Researcher: The target is an alpha/beta fold hydrolase from Herbidospora: MMITTSRDGTTLAYDRVGEGPPVIVVLGVFNERAAGLPLAEALADHFTVFVYDRRGRGGSGEVALPYRIADEVDDLKAMIEAAGGEAAVFGYSSGGLLALKALLDGARITRLALYEPPYQNENPSPADHAGHLTELVSQGRREEAVEYFQLKIIGMPPHMVEEAKNAPFWRRLEALAPSSVYDALLVTDRELPDQLAALRPPPTLVLDGAASPDRLRGMVGALGTAVAGAHVVALDGQTHTIDPEVTGPIVRAFFTG

The starting nanobody is: DVQLVESGGGLVQAGGSLRLSCAASGFTSSDPNMYWGRQAPGKGREWVSGIDVLYGDTAYAKSVKGRFTISRDNAKNTLYLQMNNLKPEDTALYYCARGELIIFTSLYWGQGTQVTVSS

Predicted structure:
């Protein structure tokens, strides 16, 4: 485990594997850096891969109040500096939306690969999801915060949320609940569609799991249309869970250029 | 193709023990979570136990805590359920599952193995 420091002094814990041009993995909601290591190992023969804990997770420092996407953008910029000043970025799920926000703020991203980014470009919810999550978290109501995220932001069926509450990972989700406010901000960002329309992005790959739920596939497709010149690839048999045997070779080829 | 194949079920007297196995194949993903569920005759599916492979965390339904132990052999990609002090109420088809329950749920279930506990 290695560390670097964000602009606001927040500690960022990360793992570094492999040798070669730098790649940064940006994970989604409820992920700690261990979730990115299988993909990082699949890329390690060709790249130096950095997988970090986003703020409020694992070995990284606490969330900052008030919650601001700009703070997580600064975190990714600090990771890019630790990687040598520029890097390719692999963004998983909402981590892909964070990578896009960083790109819009001038982060030096050389190539961008996005795995099933949950982009909402039409009829955004009028509810203040991030505000509600902030209230629940500030009151110590972490179980309710995780349930709210799953029910209202993800749209999971209620019976599946009840099953998740019995799972061994549930206490870890409660521990990560404060950081999930950043993901709520990312997925409900009303400014992002207009910002993407003006973006001149680096070469961009969008990965679409053909076996994922239709709602998620729709959001992924919408992002592929919104990012100029993005190359959308449908992955037969794949879901929101990354299979490094399938995804690794594709991402490796894309990042090699 | 992904496959989950359960084994180790059978007929046992109350108070006895069984060890169930679930051999997983075709999974190359980083998905860390595996589970045991059961379905008794005339009832819905019930969660029994789960394990987080990355962190080693385990959880148990209240009805089996202290009697059942979940474990995994990472080298063999095999999930186990050690069932001690079995009761007639434990009679069910037991099956394992693997997949995501955190967001955008995608679970794969095995066919199951029958456990019958006689009085």
């Amino acid at each position: 485990m290695m560390i670097t420091t964000s602009r606001d002094g927040t500690t960022l814990a990360y793992d570094r594997v492999g040798e070669g041009p730098p790649v940064i993995v940006v994970l989604g909601v409820f992920n700690e850096r261990a979730a990115g290591l299988p993909l990082a190992e699949a890329l390690a023969d060709h790249f130096t891969v950095f997988v970090y804990d986003r703020r409020g997770r694992g070995g990284s420092g606490e969330v900052a109040l008030p919650y601001r996407i700009a703070d997580e953008v600064d975190d990714l910029k600090a990771m890019i500096e630790a990687a040598g000043g520029e890097a390719a970025v692999f963004g998983y799920s909402s981590g892909g939306l964070l990578a896009l926000k960083a790109l819009l703020d001038g982060a030096r991203i050389t190539r961008l690969a996005l795995y099933e980014p949950p982009y909402q470009n039409e009829n955004p919810s009028p509810a203040d999801h991030a505000g509600h999550l902030t209230e629940l978290v500030s009151q110590g109501r972490r179980e309710e915060a995780v349930e709210y995220f799953q029910l209202k932001i993800i749209g999971m069926p209620p019976h599946m949320v009840e099953e998740a509450k019995n799972a061994p990972f549930w206490r870890r989700l409660e521990a990560l609940a404060p950081s999930s406010v950043y993901d709520a901000l990312l997925v409900t960002d009303r400014e992002l569609p207009d910002q993407l329309a003006a973006l001149r992005p680096p070469p961009t790959l969008v990965l679409d799991g053909a076996a994922s739920p239709d709602r998620l596939r729709g959001m992924v497709g919408a992002l592929g249309t919104a990012v100029a010149g993005a190359h959308v690839v449908a992955l037969d048999g794949q879901t929101h869970t990354i299979d490094p045997e399938v995804t690794g070779p594709i991402v490796r080829a894309f990042f090699t250029g | 193709d992904v496959q989950l194949v359960e084994s180790g079920g059978g007929l046992v007297q109350a108070g006895g023990s069984l060890r169930l196995s679930c051999a997983a194949s075709g999974f190359t993903s980083s998905d860390p979570n595996m589970y045991w569920g059961r379905q008794a005759p005339g009832k819905g599916r019930e969660w029994v136990s789960g394990i987080d492979v990355l962190y080693g965390d385990t959880a148990y339904a209240k009805s089996v805590k202290g009697r059942f132990t979940i474990s995994r052999d990472n080298a063999k990609n095999t999930l186990y359920l050690q069932m001690n002090n079995l009761k007639p109420e434990d009679t069910a088809l037991y099956y394992c599952a693997r997949g995501e329950l955190i967001i955008f749920t995608s679970l794969y279930w095995g066919q199951g193995t029958q456990v019958t506990v006689s009085s």

Modeller: Every structure and effect here comes from a model's assessment of a predicted complex, not from measurement.

Researcher: Numbering each chain sequentially, does the binder mutation Glu100 to Trp, in CDR3, disrupt association?

Modeller: Yes, predicted association is weaker. Neither version docks convincingly, so contacts cannot explain why.

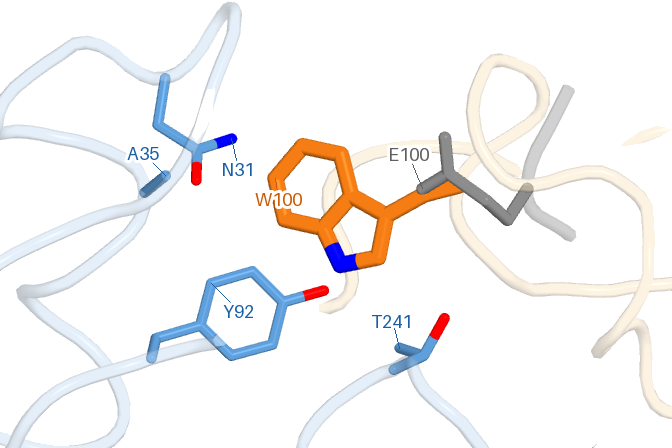
Glu100 to Trp, with the old side chain gray, the new one orange, and target Asn31, Ala35, Tyr92 and Thr241 blue. Throughout, dashed lines are the polar contacts of just the one model drawn; only those that persist from model to model count as bonds in the text.

Researcher: Do Thr28 to Asn and Thr105 to Pro together tend to improve or spoil binding?

Modeller: They greatly improve predicted binding, and this becomes the parent. A defined pose appears, with CDR1's Asn28 against target Asp243 and CDR3's Pro105 against target Met156 and Met160. Proline may stiffen the loop while suiting those nonpolar neighbours, but neither mutation can take sole credit.

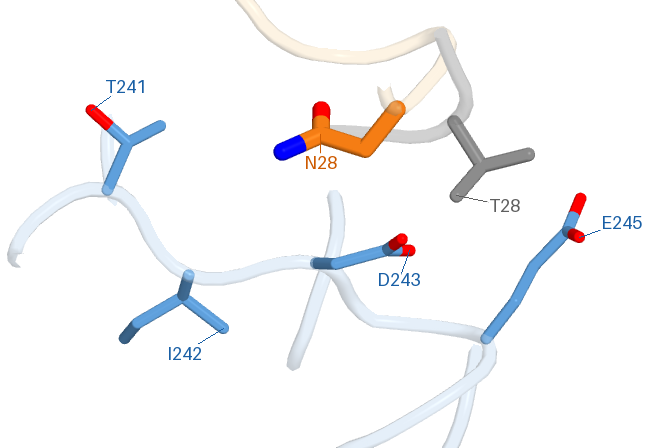
Thr28 to Asn, near target Thr241, Ile242, Asp243 and Glu245.

Researcher: Does Ile102 to Leu make this a better binder?

Modeller: No, a worse one in the prediction. Either CDR3 residue touches target Phe30, Phe169 and Leu173 and hydrogen-bonds through its backbone to target Gln150. Binder Phe104 even gains contact with target Pro213, so the contacts leave the decline unexplained.

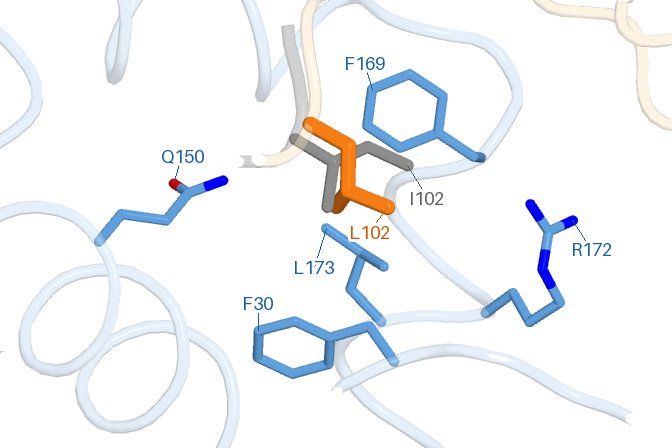
Ile102 to Leu, among target Phe30, Gln150, Phe169 and Leu173.

Researcher: Say whether Ser29 to Val with Tyr55 to Arg raises binding.

Modeller: It doesn't; predicted binding falls sharply, and no reliable pose remains. In the parent, CDR1's Ser29 only grazes target Glu245, while CDR2's Tyr55 rests on target Ala34 and Arg172. The new arginine may repel Arg172, though valine could contribute.

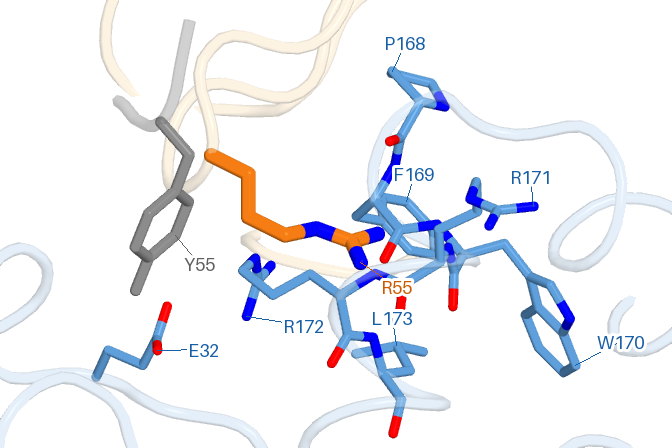
Tyr55 to Arg, overlaid on the parent's pose near target Glu32 and Arg172.

Researcher: Are Ser29 to Gly and Ile102 to Asn tolerated without loss of affinity?

Modeller: No, predicted affinity drops. Binder Gly29 makes no lasting contact. Binder Asn102 hydrogen-bonds to target Gln150 and keeps target Phe169 but loses Phe30 and Leu173, while binder Phe104 picks up target Pro213. A polar amide probably suits that greasy patch poorly.

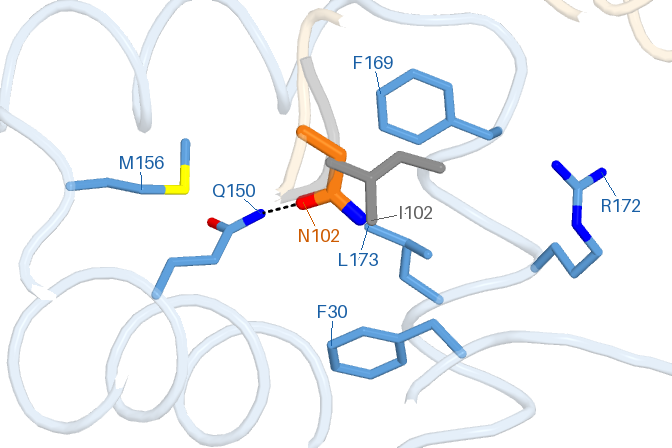
Ile102 to Asn, among target Phe30, Gln150, Phe169 and Leu173.

Researcher: Do Phe104 to Met and Leu107 to Pro, both in CDR3, disrupt association?

Modeller: Yes, modelled association suffers severely, and the placement becomes uncertain. The parent's Phe104 nestles among target Ile154, Leu216, Met219 and His240, and its Leu107 touches target Met160. Losing the ring, distorting the loop with proline, or both could be responsible.

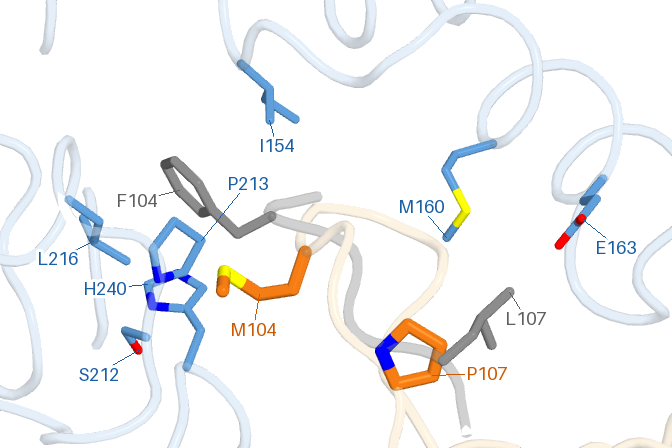
Phe104 to Met and Leu107 to Pro, near target Ile154, Met160, Leu216 and His240.

Researcher: Does the next round, Leu101 to Lys with Leu107 to Ile, improve or spoil binding?

Modeller: It badly spoils predicted binding. CDR3's Leu101 covers target Met160, Glu163, Ala164 and Phe169, whereas lysine keeps only Phe169. Binder Ile107 has no stable contact, and binder Ile102 loses its backbone bond to target Gln150. Binder Glu100 gains hydrogen bonds to target Thr239 and the His240 backbone, and binder Phe104 reaches target Pro213, but the lost nonpolar packing seems to matter more.

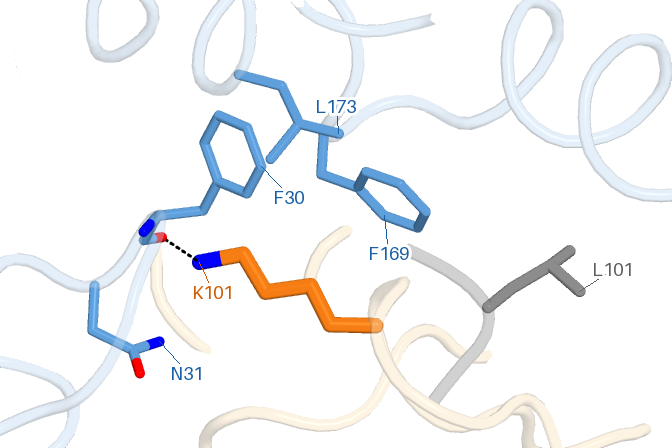
Leu101 to Lys, with the parent overlaid on the new pose near target Phe30, Phe169 and Leu173.

Researcher: Does Ser30 to Thr make a better binder?

Modeller: No, it is predicted to be about the same, so the parent stays. Both CDR1 residues touch target Pro38 and Pro244 and hydrogen-bond to the target's Ile242 backbone. The extra methyl apparently adds little.

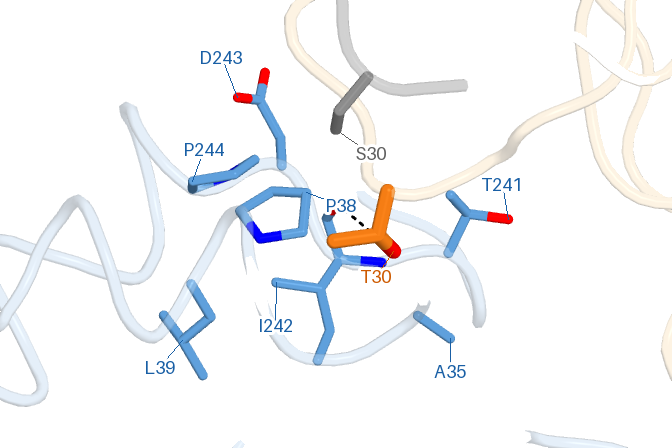
Ser30 to Thr, beside target Pro38, Ile242 and Pro244.

Researcher: Say whether Phe104 to Tyr raises binding.

Modeller: It does in the prediction, and tyrosine is carried forward. The ring retains target Ile154, Leu216, Met219 and His240, while binder Ser30 loses target Pro244. Aromatic packing is preserved, but no new hydrogen bond appears to explain the hydroxyl's benefit.

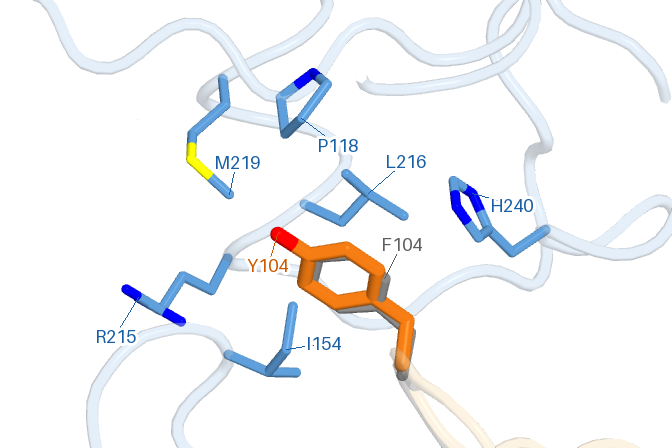
Phe104 to Tyr, among target Ile154, Leu216, Met219 and His240.

Researcher: Are Asn28 to Asp and Tyr55 to Arg tolerated without loss of affinity?

Modeller: No, expected affinity falls steeply, leaving no dependable pose. In the parent's arrangement, binder Asp28 would face target Asp243, and binder Arg55 target Arg172. Both pair like charges, so either could hurt. Arg55 also features in an earlier large loss, but never alone.

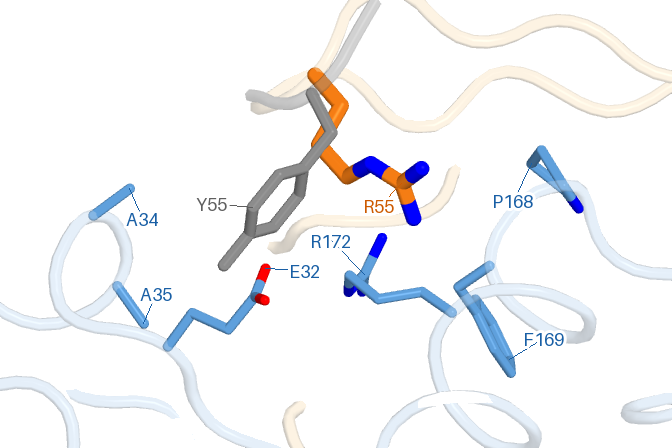
Tyr55 to Arg, overlaid on the parent's pose near target Glu32, Ala34 and Arg172.

Researcher: Do Tyr55 to His and Leu101 to Gln disrupt association?

Modeller: Yes, predicted association is heavily disrupted, with no clear docking. The parent's Tyr55 lies on target Ala34 and Arg172, and its Leu101 on the patch around target Ala164 and Phe169. A smaller ring and a polar amide may pack less well there, though their effects cannot be separated.

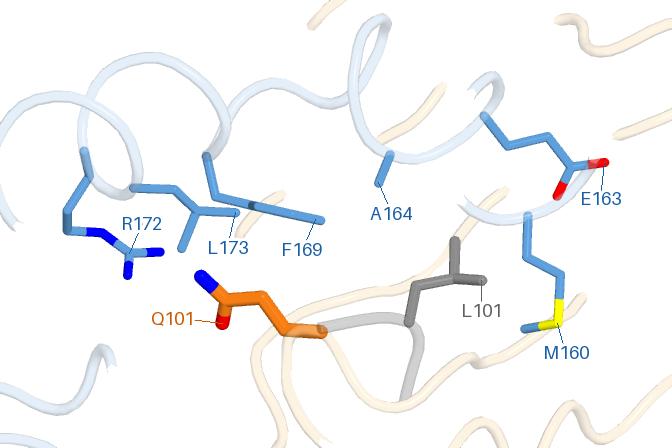
Leu101 to Gln, near target Met160, Glu163, Ala164 and Phe169.

Researcher: Do Asn33 to Gly and Glu100 to Asp tend to improve or spoil binding?

Modeller: They improve computed binding, giving a new parent. In CDR1, glycine gives up asparagine's contact with target Phe169, while binder Asp100 keeps the hydrogen bond to target Thr241. Binder Tyr55 loses target Ala34, binder Leu101 loses target Met160, and binder Asp57 loses its salt bridge to target Arg172. These losses do not explain the gain; perhaps smaller side chains let the loops settle more comfortably.

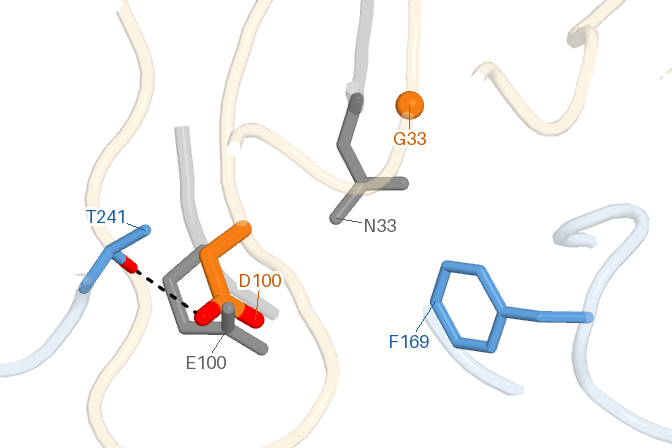
Glu100 to Asp and Asn33 to Gly, with target Phe169 and Thr241.

Researcher: Do Ile102 to Met and Ser106 to Asn make a better binder?

Modeller: No, predicted binding is essentially unchanged, and neither is kept. Binder Met102 preserves isoleucine's nonpolar contacts and backbone bond, and CDR3's Asn106 touches target Thr239 as serine does. Leucine also preserves position 102's contacts yet fares worse, so shape may matter alongside hydrophobicity.

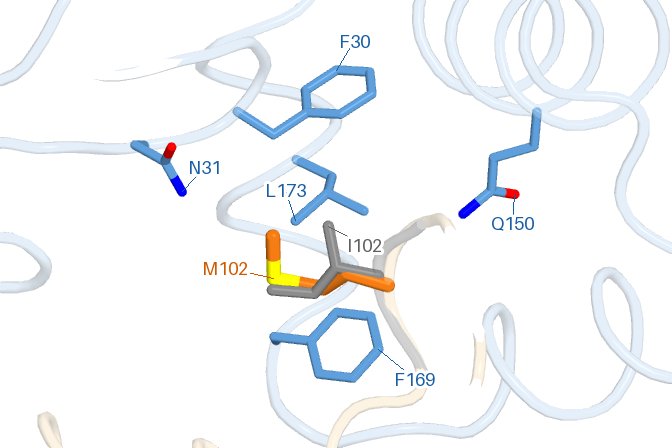
Ile102 to Met, among target Phe30, Gln150, Phe169 and Leu173.

Researcher: Say whether Gly50 to Arg with Pro105 to Leu raises binding.

Modeller: It doesn't; modelled binding is far lower, and the pose is unresolved. CDR2's Gly50 just brushes target Pro168, where arginine may be too bulky. Leucine could suit target Met156 and Met160 but lacks proline's rigidity. Either mutation might be responsible.

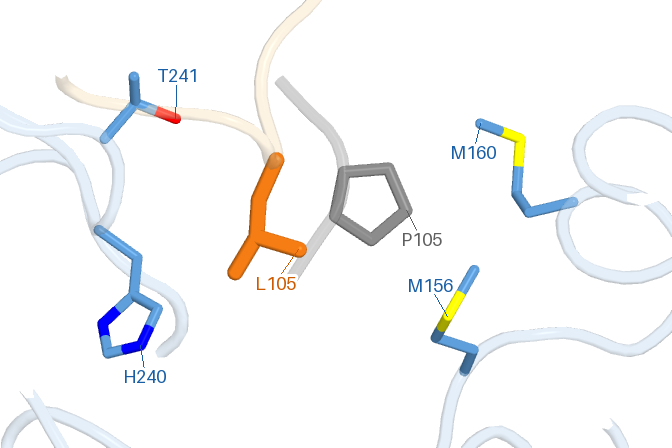
Pro105 to Leu, overlaid on the parent's pose near target Met156 and Met160.

Researcher: Which design is best overall?

Modeller: The one carrying Thr28 to Asn, Asn33 to Gly, Glu100 to Asp, Phe104 to Tyr and Thr105 to Pro. It has a confidently modelled interface and far better predicted binding than the start: DVQLVESGGGLVQAGGSLRLSCAASGFNSSDPGMYWGRQAPGKGREWVSGIDVLYGDTAYAKSVKGRFTISRDNAKNTLYLQMNNLKPEDTALYYCARGDLIIYPSLYWGQGTQVTVSS

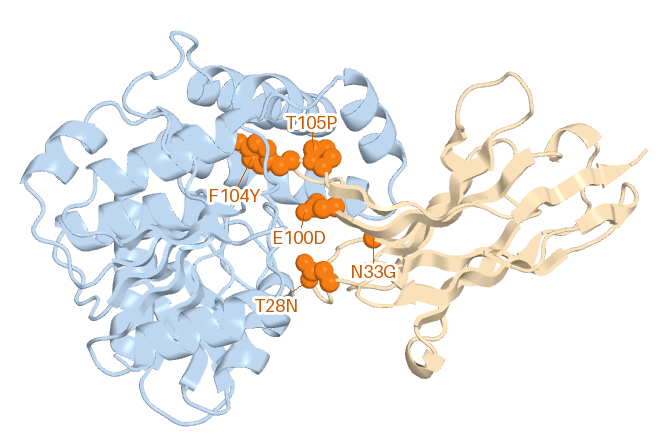
The final complex, with the target pale blue, the binder pale orange and the mutated side chains as orange spheres.

Researcher: What does this target want from a binder?

Modeller: The predictions favor a hydrophobic CDR3: Leu101 and Ile102 around target Phe169, Ile103 and aromatic Tyr104 against target Ile154 and His240, and Pro105 on target Met156 and Met160. Short polar binder residues, Asn28, Ser30 and Asp100, hydrogen-bond along target Thr241 and Ile242. In CDR2, Asp52 forms a salt bridge with target Arg172, while Tyr55 lies against that arginine and hydrogen-bonds to target Glu32.

They disfavor leucine at binder position 102. On the less certain evidence of paired mutations, they also favor avoiding polar residues at binder positions 101 and 102, loss of the ring at 104 or the proline at 105, and like charges facing target Arg172 or Asp243.